A methionine on a helix, with acidic and basic side chains close by, marks this site on the ribosome-recycling factor of Micrococcaceae. The structures and binding effects described here are all predicted by computation, and none has been measured.

Target sequence: MIQEVLGETRSAMERTIEAAQEDFATVRTGRANPGLYAKVMVEYYGSFTPLQQLASFQVPDARTILINPYDASSIRAIEKALSDSEIGANPSNDGRQIRITMPELTEERRNEYVKLVRTKAEEHKVALRNHRRKGNDMLKELEEDGGVGEDDVKRGENELNQMVREFGEQVDEMTKNKEAELLEI

Starting 88-residue minibinder: LEEYAEALKEFLEENVKDEEIRGVHIRHAESILEAAKNGAPLEQLEKMASSMAILLRKIAGLTEDQMKVFEEKLKAFEEEIKKYVASQ

Modelled complex:
Amino acid sequence: MIQEVLGETRSAMERTIEAAQEDFATVRTGRANPGLYAKVMVEYYGSFTPLQQLASFQVPDARTILINPYDASSIRAIEKALSDSEIGANPSNDGRQIRITMPELTEERRNEYVKLVRTKAEEHKVALRNHRRKGNDMLKELEEDGGVGEDDVKRGENELNQMVREFGEQVDEMTKNKEAELLEI
Amino acid sequence: LEEYAEALKEFLEENVKDEEIRGVHIRHAESILEAAKNGAPLEQLEKMASSMAILLRKIAGLTEDQMKVFEEKLKAFEEEIKKYVASQ
């Protein structure tokens, strides 16, 4: 059962990394990112449809997104959905396309987001350590039952420690990359 | 044989709340099935099954009724393993 504990713990740590990636993706960088808007739900013929299915996106410069509806009759519904969204879009509609211009992040706002990224990073690293603790607890119970040798348990514990270091370094790298994006002019 | 391993995995999915405890035991049920298919001795397969039940009882926080149901399903799996081994 040692290998099953190690395999499950690795899978749990991999899921923690996936959650951290998603967390960091939600932190706004001040750059035009059509991915943030592609998921906005638009009321289209009585049902809510992701904007990605109703329009094409262009990024003509670092802070501008152009949204070109496939169906011209949907442009007002798209504009309304963007205006009402929690993303804080302020769309401009010229009758054929919608333009979103990203406001510059103030230095104060950037520093707030850096603190947020660091807080999220620590939370995920705590989750990694919790996965190691659960794995170690299971290995200890297996040793007490006499089903496995002390040397095999110690080897498994060392592998769990290596996993925490490996995945912790991934969180640190993601944090560093996100901080660089936030501080970029 | 695989049907009996699936019955164990279904029980674990429905009754073990901790995802990691659940996953370890699901993986171990699959390991028993694979070991049987690879010609492991019956005594080894029975020991693996016993170790699974002992650990689950200690750490999963199951009620006595839940653990009784698991042990009934595990016994059915072990009986099917015996039939499989005898046919080899």
């Amino acid at each position: 059962m040692i290998q099953e504990v190690l395999g499950e713990t690795r899978s749990a740590m991999e899921r923690t990394i996936e959650a951290a990636q998603e967390d960091f993706a939600t932190v706004r960088t001040g750059r035009a990112n059509p991915g943030l808007y592609a998921k906005v739900m638009v009321e289209y013929y009585g049902s809510f449809t992701p904007l990605q299915q109703l329009a094409s996106f262009q990024v003509p410069d670092a802070r501008t997104i152009l949204i070109n509806p496939y169906d011209a009759s949907s442009i007002r519904a798209i504009e309304k959905a963007l205006s009402d969204s929690e993303i804080g879009a302020n769309p401009s509609n010229d009758g054929r396309q919608i333009r979103i211009t990203m406001p510059e992040l103030t230095e104060e706002r950037r520093n707030e987001y850096v603190k947020l990224v660091r807080t999220k990073a620590e939370e995920h690293k705590v989750a990694l350590r919790n996965h190691r603790r659960k794995g170690n607890d299971m290995l200890k119970e297996l040793e007490e039952d006499g089903g496995v040798g002390e040397d095999d348990v110690k080897r498994g514990e060392n592998e769990l420690n290596q996993m925490v270091r490996e995945f912790g370094e991934q969180v640190d790298e993601m944090t560093k990359n996100k901080e660089a994006e936030l501080l970029e002019i | 044989l695989e049907e009996y391993a699936e019955a164990l995995k279904e029980f674990l999915e429905e009754n073990v709340k901790d995802e990691e405890i659940r996953g370890v035991h699901i993986r171990h049920a699959e390991s028993i099935l694979e070991a049987a298919k690879n010609g492991a001795p019956l005594e080894q397969l029975e020991k693996m099954a016993s170790s699974m039940a002992i650990l689950l009882r200690k750490i999963a926080g199951l009620t006595e009724d839940q653990m009784k149901v698991f042990e009934e399903k595990l016994k059915a799996f072990e009986e099917e393993i015996k039939k499989y081994v005898a046919s080899q």

The binder's second and third helices face the target's N-terminal stretch and the helix carrying that methionine, M138. Each candidate mutates the current lead, meaning the best binder design so far.

Q: What does E20Y/H28F, in helix 2, do to the starting design?

A: The candidate is expected to be a stronger binder and becomes the current lead. E20 had a salt bridge to target K134 and a hydrogen bond to H131; Y20 instead hydrogen-bonds to target T9 and lies against E8, K134 and M138. F28, like the histidine, touches target M1 and E4. Burying more nonpolar surface may help, though neither mutation can be credited alone.

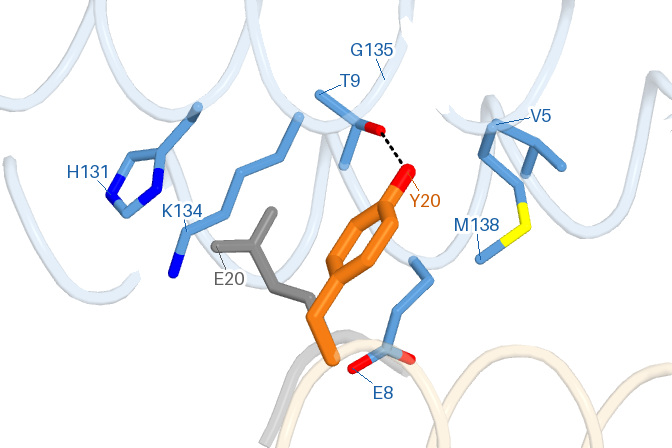
E20Y near target T9, H131, K134 and M138, with the old side chain gray, the new one orange and target residues blue. Only one of the repeated predictions is pictured each time, with dashes for its possible hydrogen bonds; the text goes by what most predictions agree on, which may be fewer bonds.

Q: How does Y20V/V24K, in the same helix, fare?

A: A much weaker binder is expected, and no reliable bound arrangement emerges. Both original side chains rested against target E8 and M138, so shrinking one and charging the other plausibly spoils a close fit.

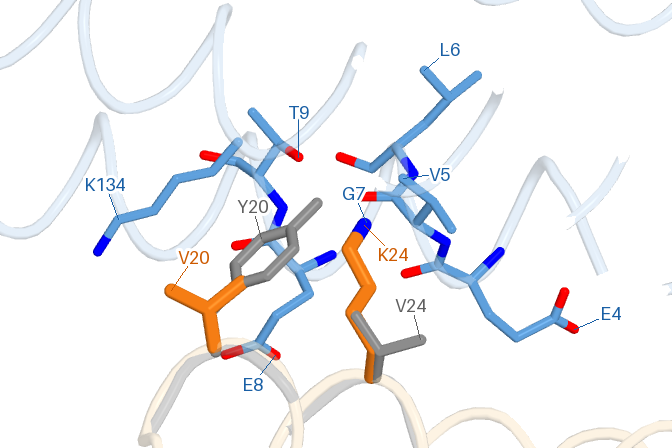
Y20V/V24K superimposed on the current lead's pose, near target V5, E8, T9 and K134.

Q: What about S51N in helix 3?

A: Predicted binding is about the same. Serine only grazes target M1, and asparagine just brushes target M1 and G147, suggesting a peripheral position.

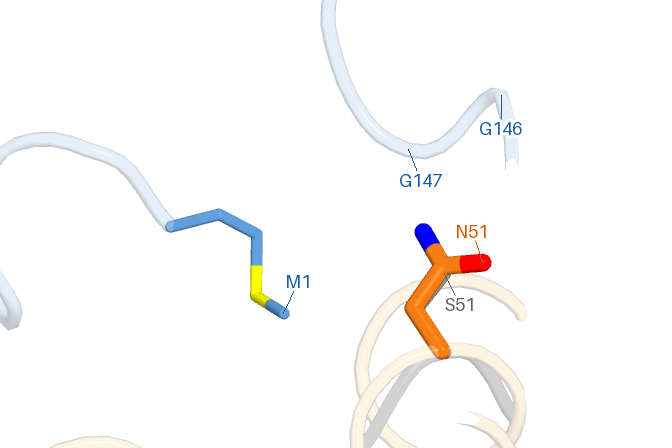
S51N beside target M1, G146 and G147.

Q: What comes of K58R, exchanging basic residues in helix 3?

A: It is expected to bind about as well. Lysine forms salt bridges with target E141 and E144. Arginine keeps the first, while binder S51 gains a hydrogen bond to target D145. Either positive side chain seems to suit this acidic patch, and K58 stays.

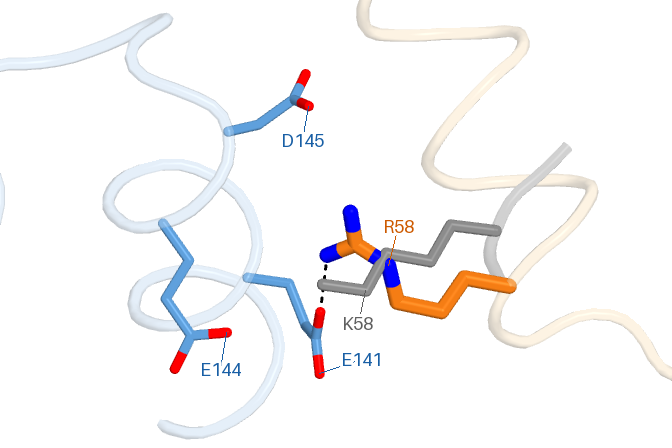
K58R with target E141, E144 and D145.

Q: How does Y20E/G23K, in helix 2, compare?

A: No clear change in binding is predicted. E20 gives up target T9 and M138 but recovers its bonds to H131 and K134. K23 leans on target E8, which glycine hardly reached, yet approaches the like charge of target R15. These gains and losses may cancel.

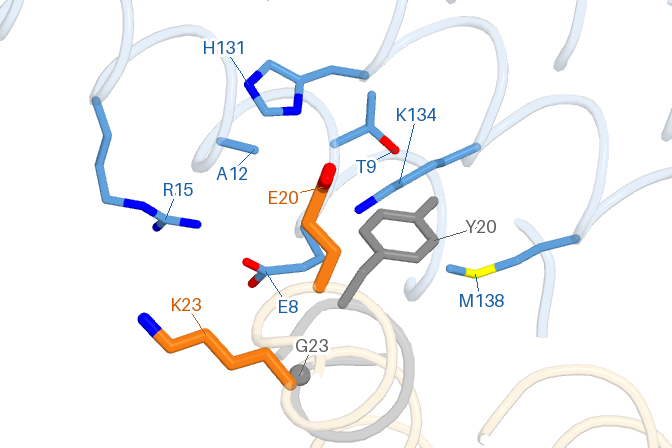
Y20E/G23K among target E8, R15, H131 and K134.

Q: What happens with Y20A/V24I, also in helix 2?

A: This is expected to be a far weaker binder. I24 touches the same target residues as valine, V5, E8 and M138, whereas A20 loses nearly all of tyrosine's contacts. That loss is the likelier cause, although isoleucine's extra bulk could contribute.

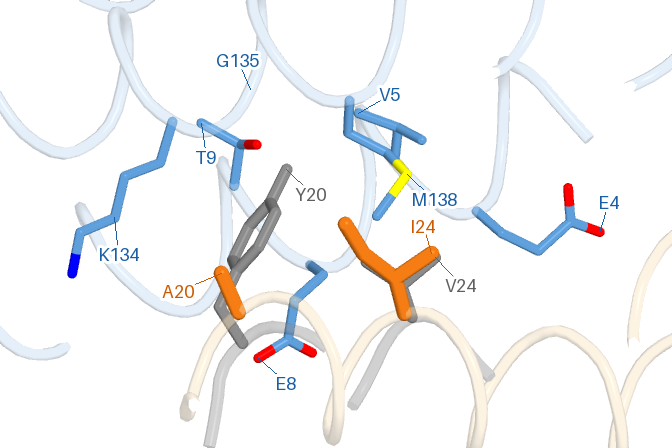
Y20A/V24I near target V5, E8, T9 and M138.

Q: What does K58N do in helix 3?

A: It is expected to make a much weaker binder, one that cannot be placed on the target with confidence. Neutral asparagine cannot form lysine's salt bridges to target E141 and E144. Since arginine is tolerated, positive charge and reach probably matter here.

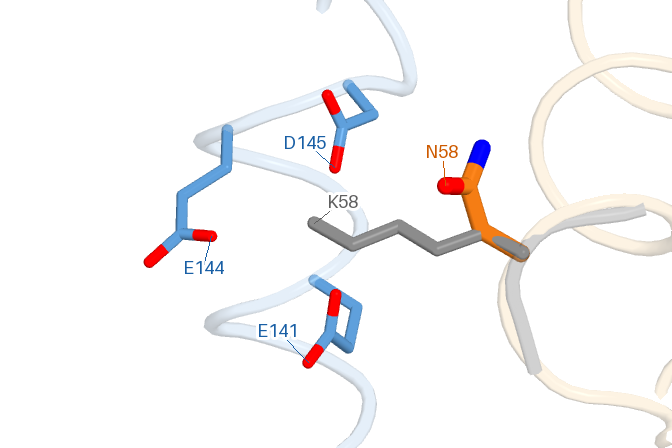
K58N superimposed on the current lead's pose, beside target E141, E144 and D145.

Q: And I59R, one position along?

A: A stronger binder is expected, and this becomes the current lead. Isoleucine lay against target M138 and E141; arginine forms a salt bridge with E141. The added charge pair apparently outweighs the lost packing, including that between binder Y20 and target M138.

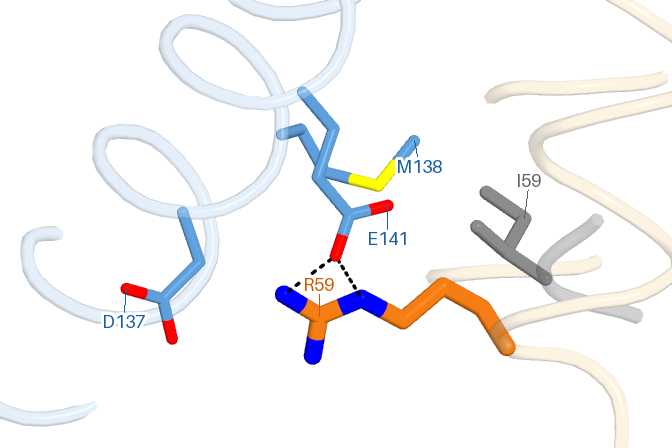
I59R with target D137, M138 and E141.

Q: What is the effect of A7P in helix 1?

A: Expected binding is essentially unchanged. Neither residue makes lasting contact with the target, although binder Y20 regains target M138. Proline often disrupts helices, but no clear penalty appears here, and A7 stays.

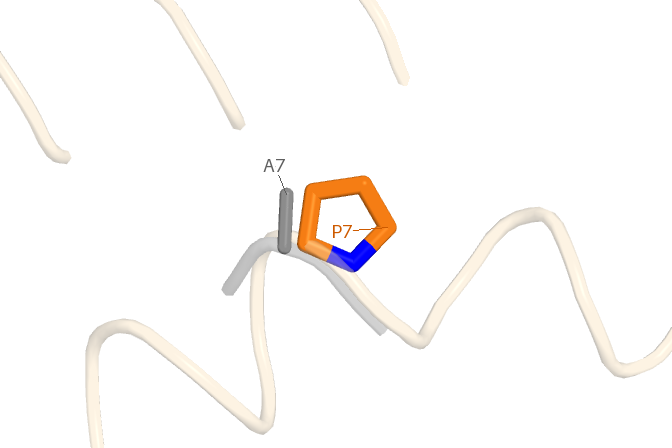
A7P, with no target residue near enough to draw.

Q: How does H25I/R59F, spanning helices 2 and 3, turn out?

A: It is expected to be a stronger binder and takes over as the current lead. F59 trades the salt bridge for packing against target D137, M138 and E141. H25 only skimmed target M138, and I25 has no consistent contact. Binder D18 gains a salt bridge to target K134, while binder Y20 touches target M138 again and hydrogen-bonds to the G135 backbone. Better coverage of the methionine is a plausible reason, but I25 may contribute indirectly.

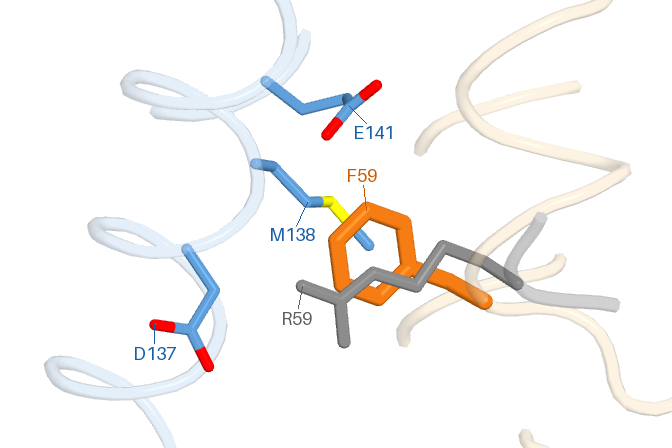
R59F beside target D137, M138 and E141.

Q: What follows from I54N in helix 3?

A: A comparable binder is expected. Isoleucine's packing against target E141 and D145 gives way to a hydrogen bond with D145, seemingly an even trade. The current lead keeps I54.

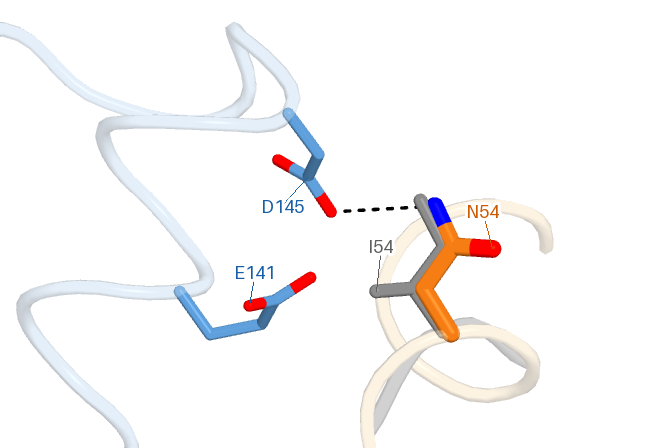
I54N with target E141 and D145.

Q: What if Y20E/F28H restores the starting residues at these helix 2 positions?

A: The result is expected to be a much weaker binder. E20 reaches target A12 and H131 but loses T9, G135 and M138. H28 keeps target M1 and E4 but loses L142. Y20E was tolerated alongside G23K, which points toward F28 being important, though the backgrounds differ.

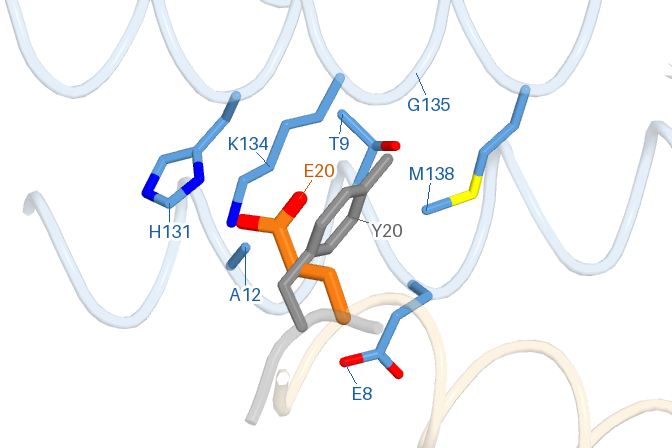
Y20E among target T9, A12, H131, G135 and M138.

Q: How does R27Y/F28K, in helix 2, perform?

A: Far weaker binding is predicted. R27 made a salt bridge to target E8 and hydrogen bonds to S11 and the G7 backbone; tyrosine merely rests on target E4. K28 pairs with target E4 and bonds to the M1 backbone but leaves L142. Either the lost polar network or the lost nonpolar contact could be responsible.

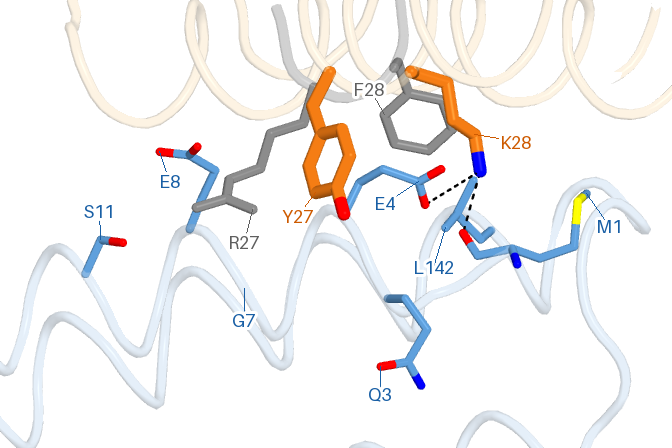
R27Y/F28K near target M1, E4, E8, S11 and L142.

Q: What does Y20K do by itself in helix 2?

A: It is expected to give a weaker binder. Lysine still hydrogen-bonds to target T9 and adds the H131 backbone, but loses the G135 bond and packing with A12, K134 and M138. Binder K58 also loses its salt bridge to target E141. A flexible chain seems a poor substitute for the broad ring.

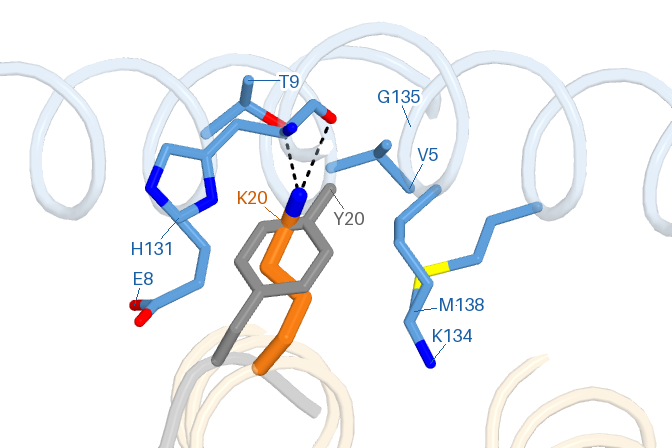
Y20K with target E8, T9, H131 and M138.

Q: Where does G23N/F28K, in the same helix, leave the design?

A: It is expected to be a much weaker binder. N23 adds a hydrogen bond to target E8 and K28 a salt bridge to target E4, yet phenylalanine's contact with target L142 disappears. Both candidates carrying F28K fare badly, suggesting that charge cannot replace the ring, although neither isolates that mutation.

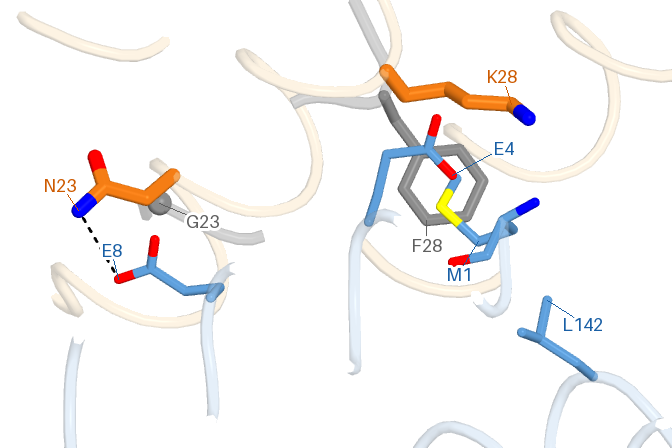
G23N/F28K beside target M1, E4, E8 and L142.

Q: What results from L55F in helix 3?

A: A far weaker binder is expected. Leucine fits against target M138, E141 and L142. Phenylalanine loses E141, while binder F28 loses target L142 and binder K47 loses target G147. The larger ring may crowd its neighbours out of place.

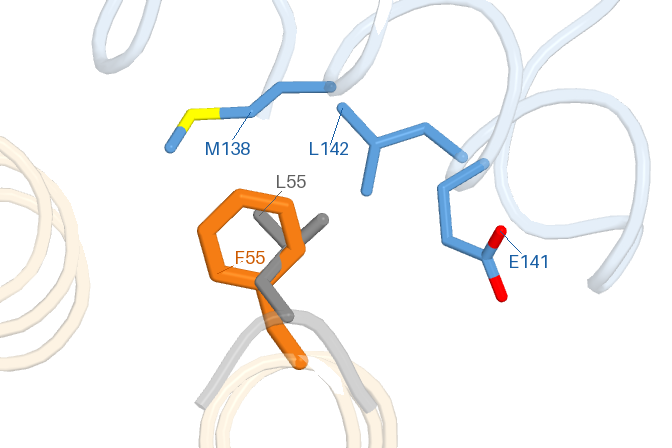
L55F with target M138, E141 and L142.

The best design overall carries E20Y/H25I/H28F/I59F. It is expected to be a much stronger binder than the start, and its interface is modelled with confidence.

Final sequence: LEEYAEALKEFLEENVKDEYIRGVIIRFAESILEAAKNGAPLEQLEKMASSMAILLRKFAGLTEDQMKVFEEKLKAFEEEIKKYVASQ

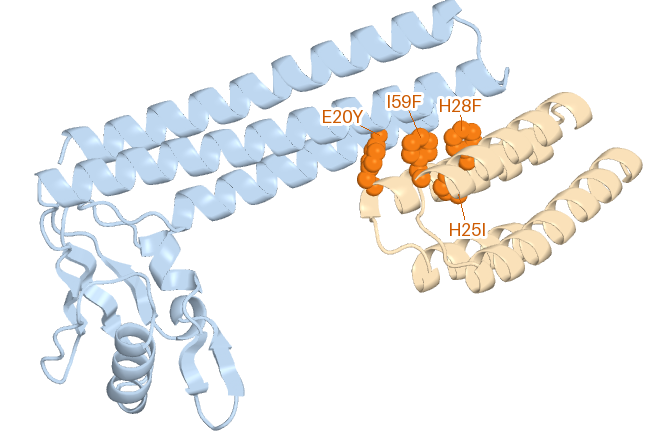
The whole final complex, with the target pale blue, the binder pale orange and side chains that differ from the start as orange spheres.

The predictions favor a binder that covers target M138 and L142 with well-fitted, largely nonpolar side chains: tyrosine at 20, which also offers hydrogen bonds, valine at 24, phenylalanine at 28 and leucine at 55. At 59, arginine improves on isoleucine, and phenylalanine together with I25 does better still. Around this core they favor arginine at 27, facing target E8 and S11, and a long positive side chain at 58, facing target E141.

Binder positions 7, 51 and 54 tolerate the mutations tried. The predictions argue against lysine at 20, phenylalanine at 55 and asparagine at 58. On the less direct evidence of paired mutations, they also disfavor small residues at 20, lysine at 24, tyrosine at 27, and lysine or histidine at 28.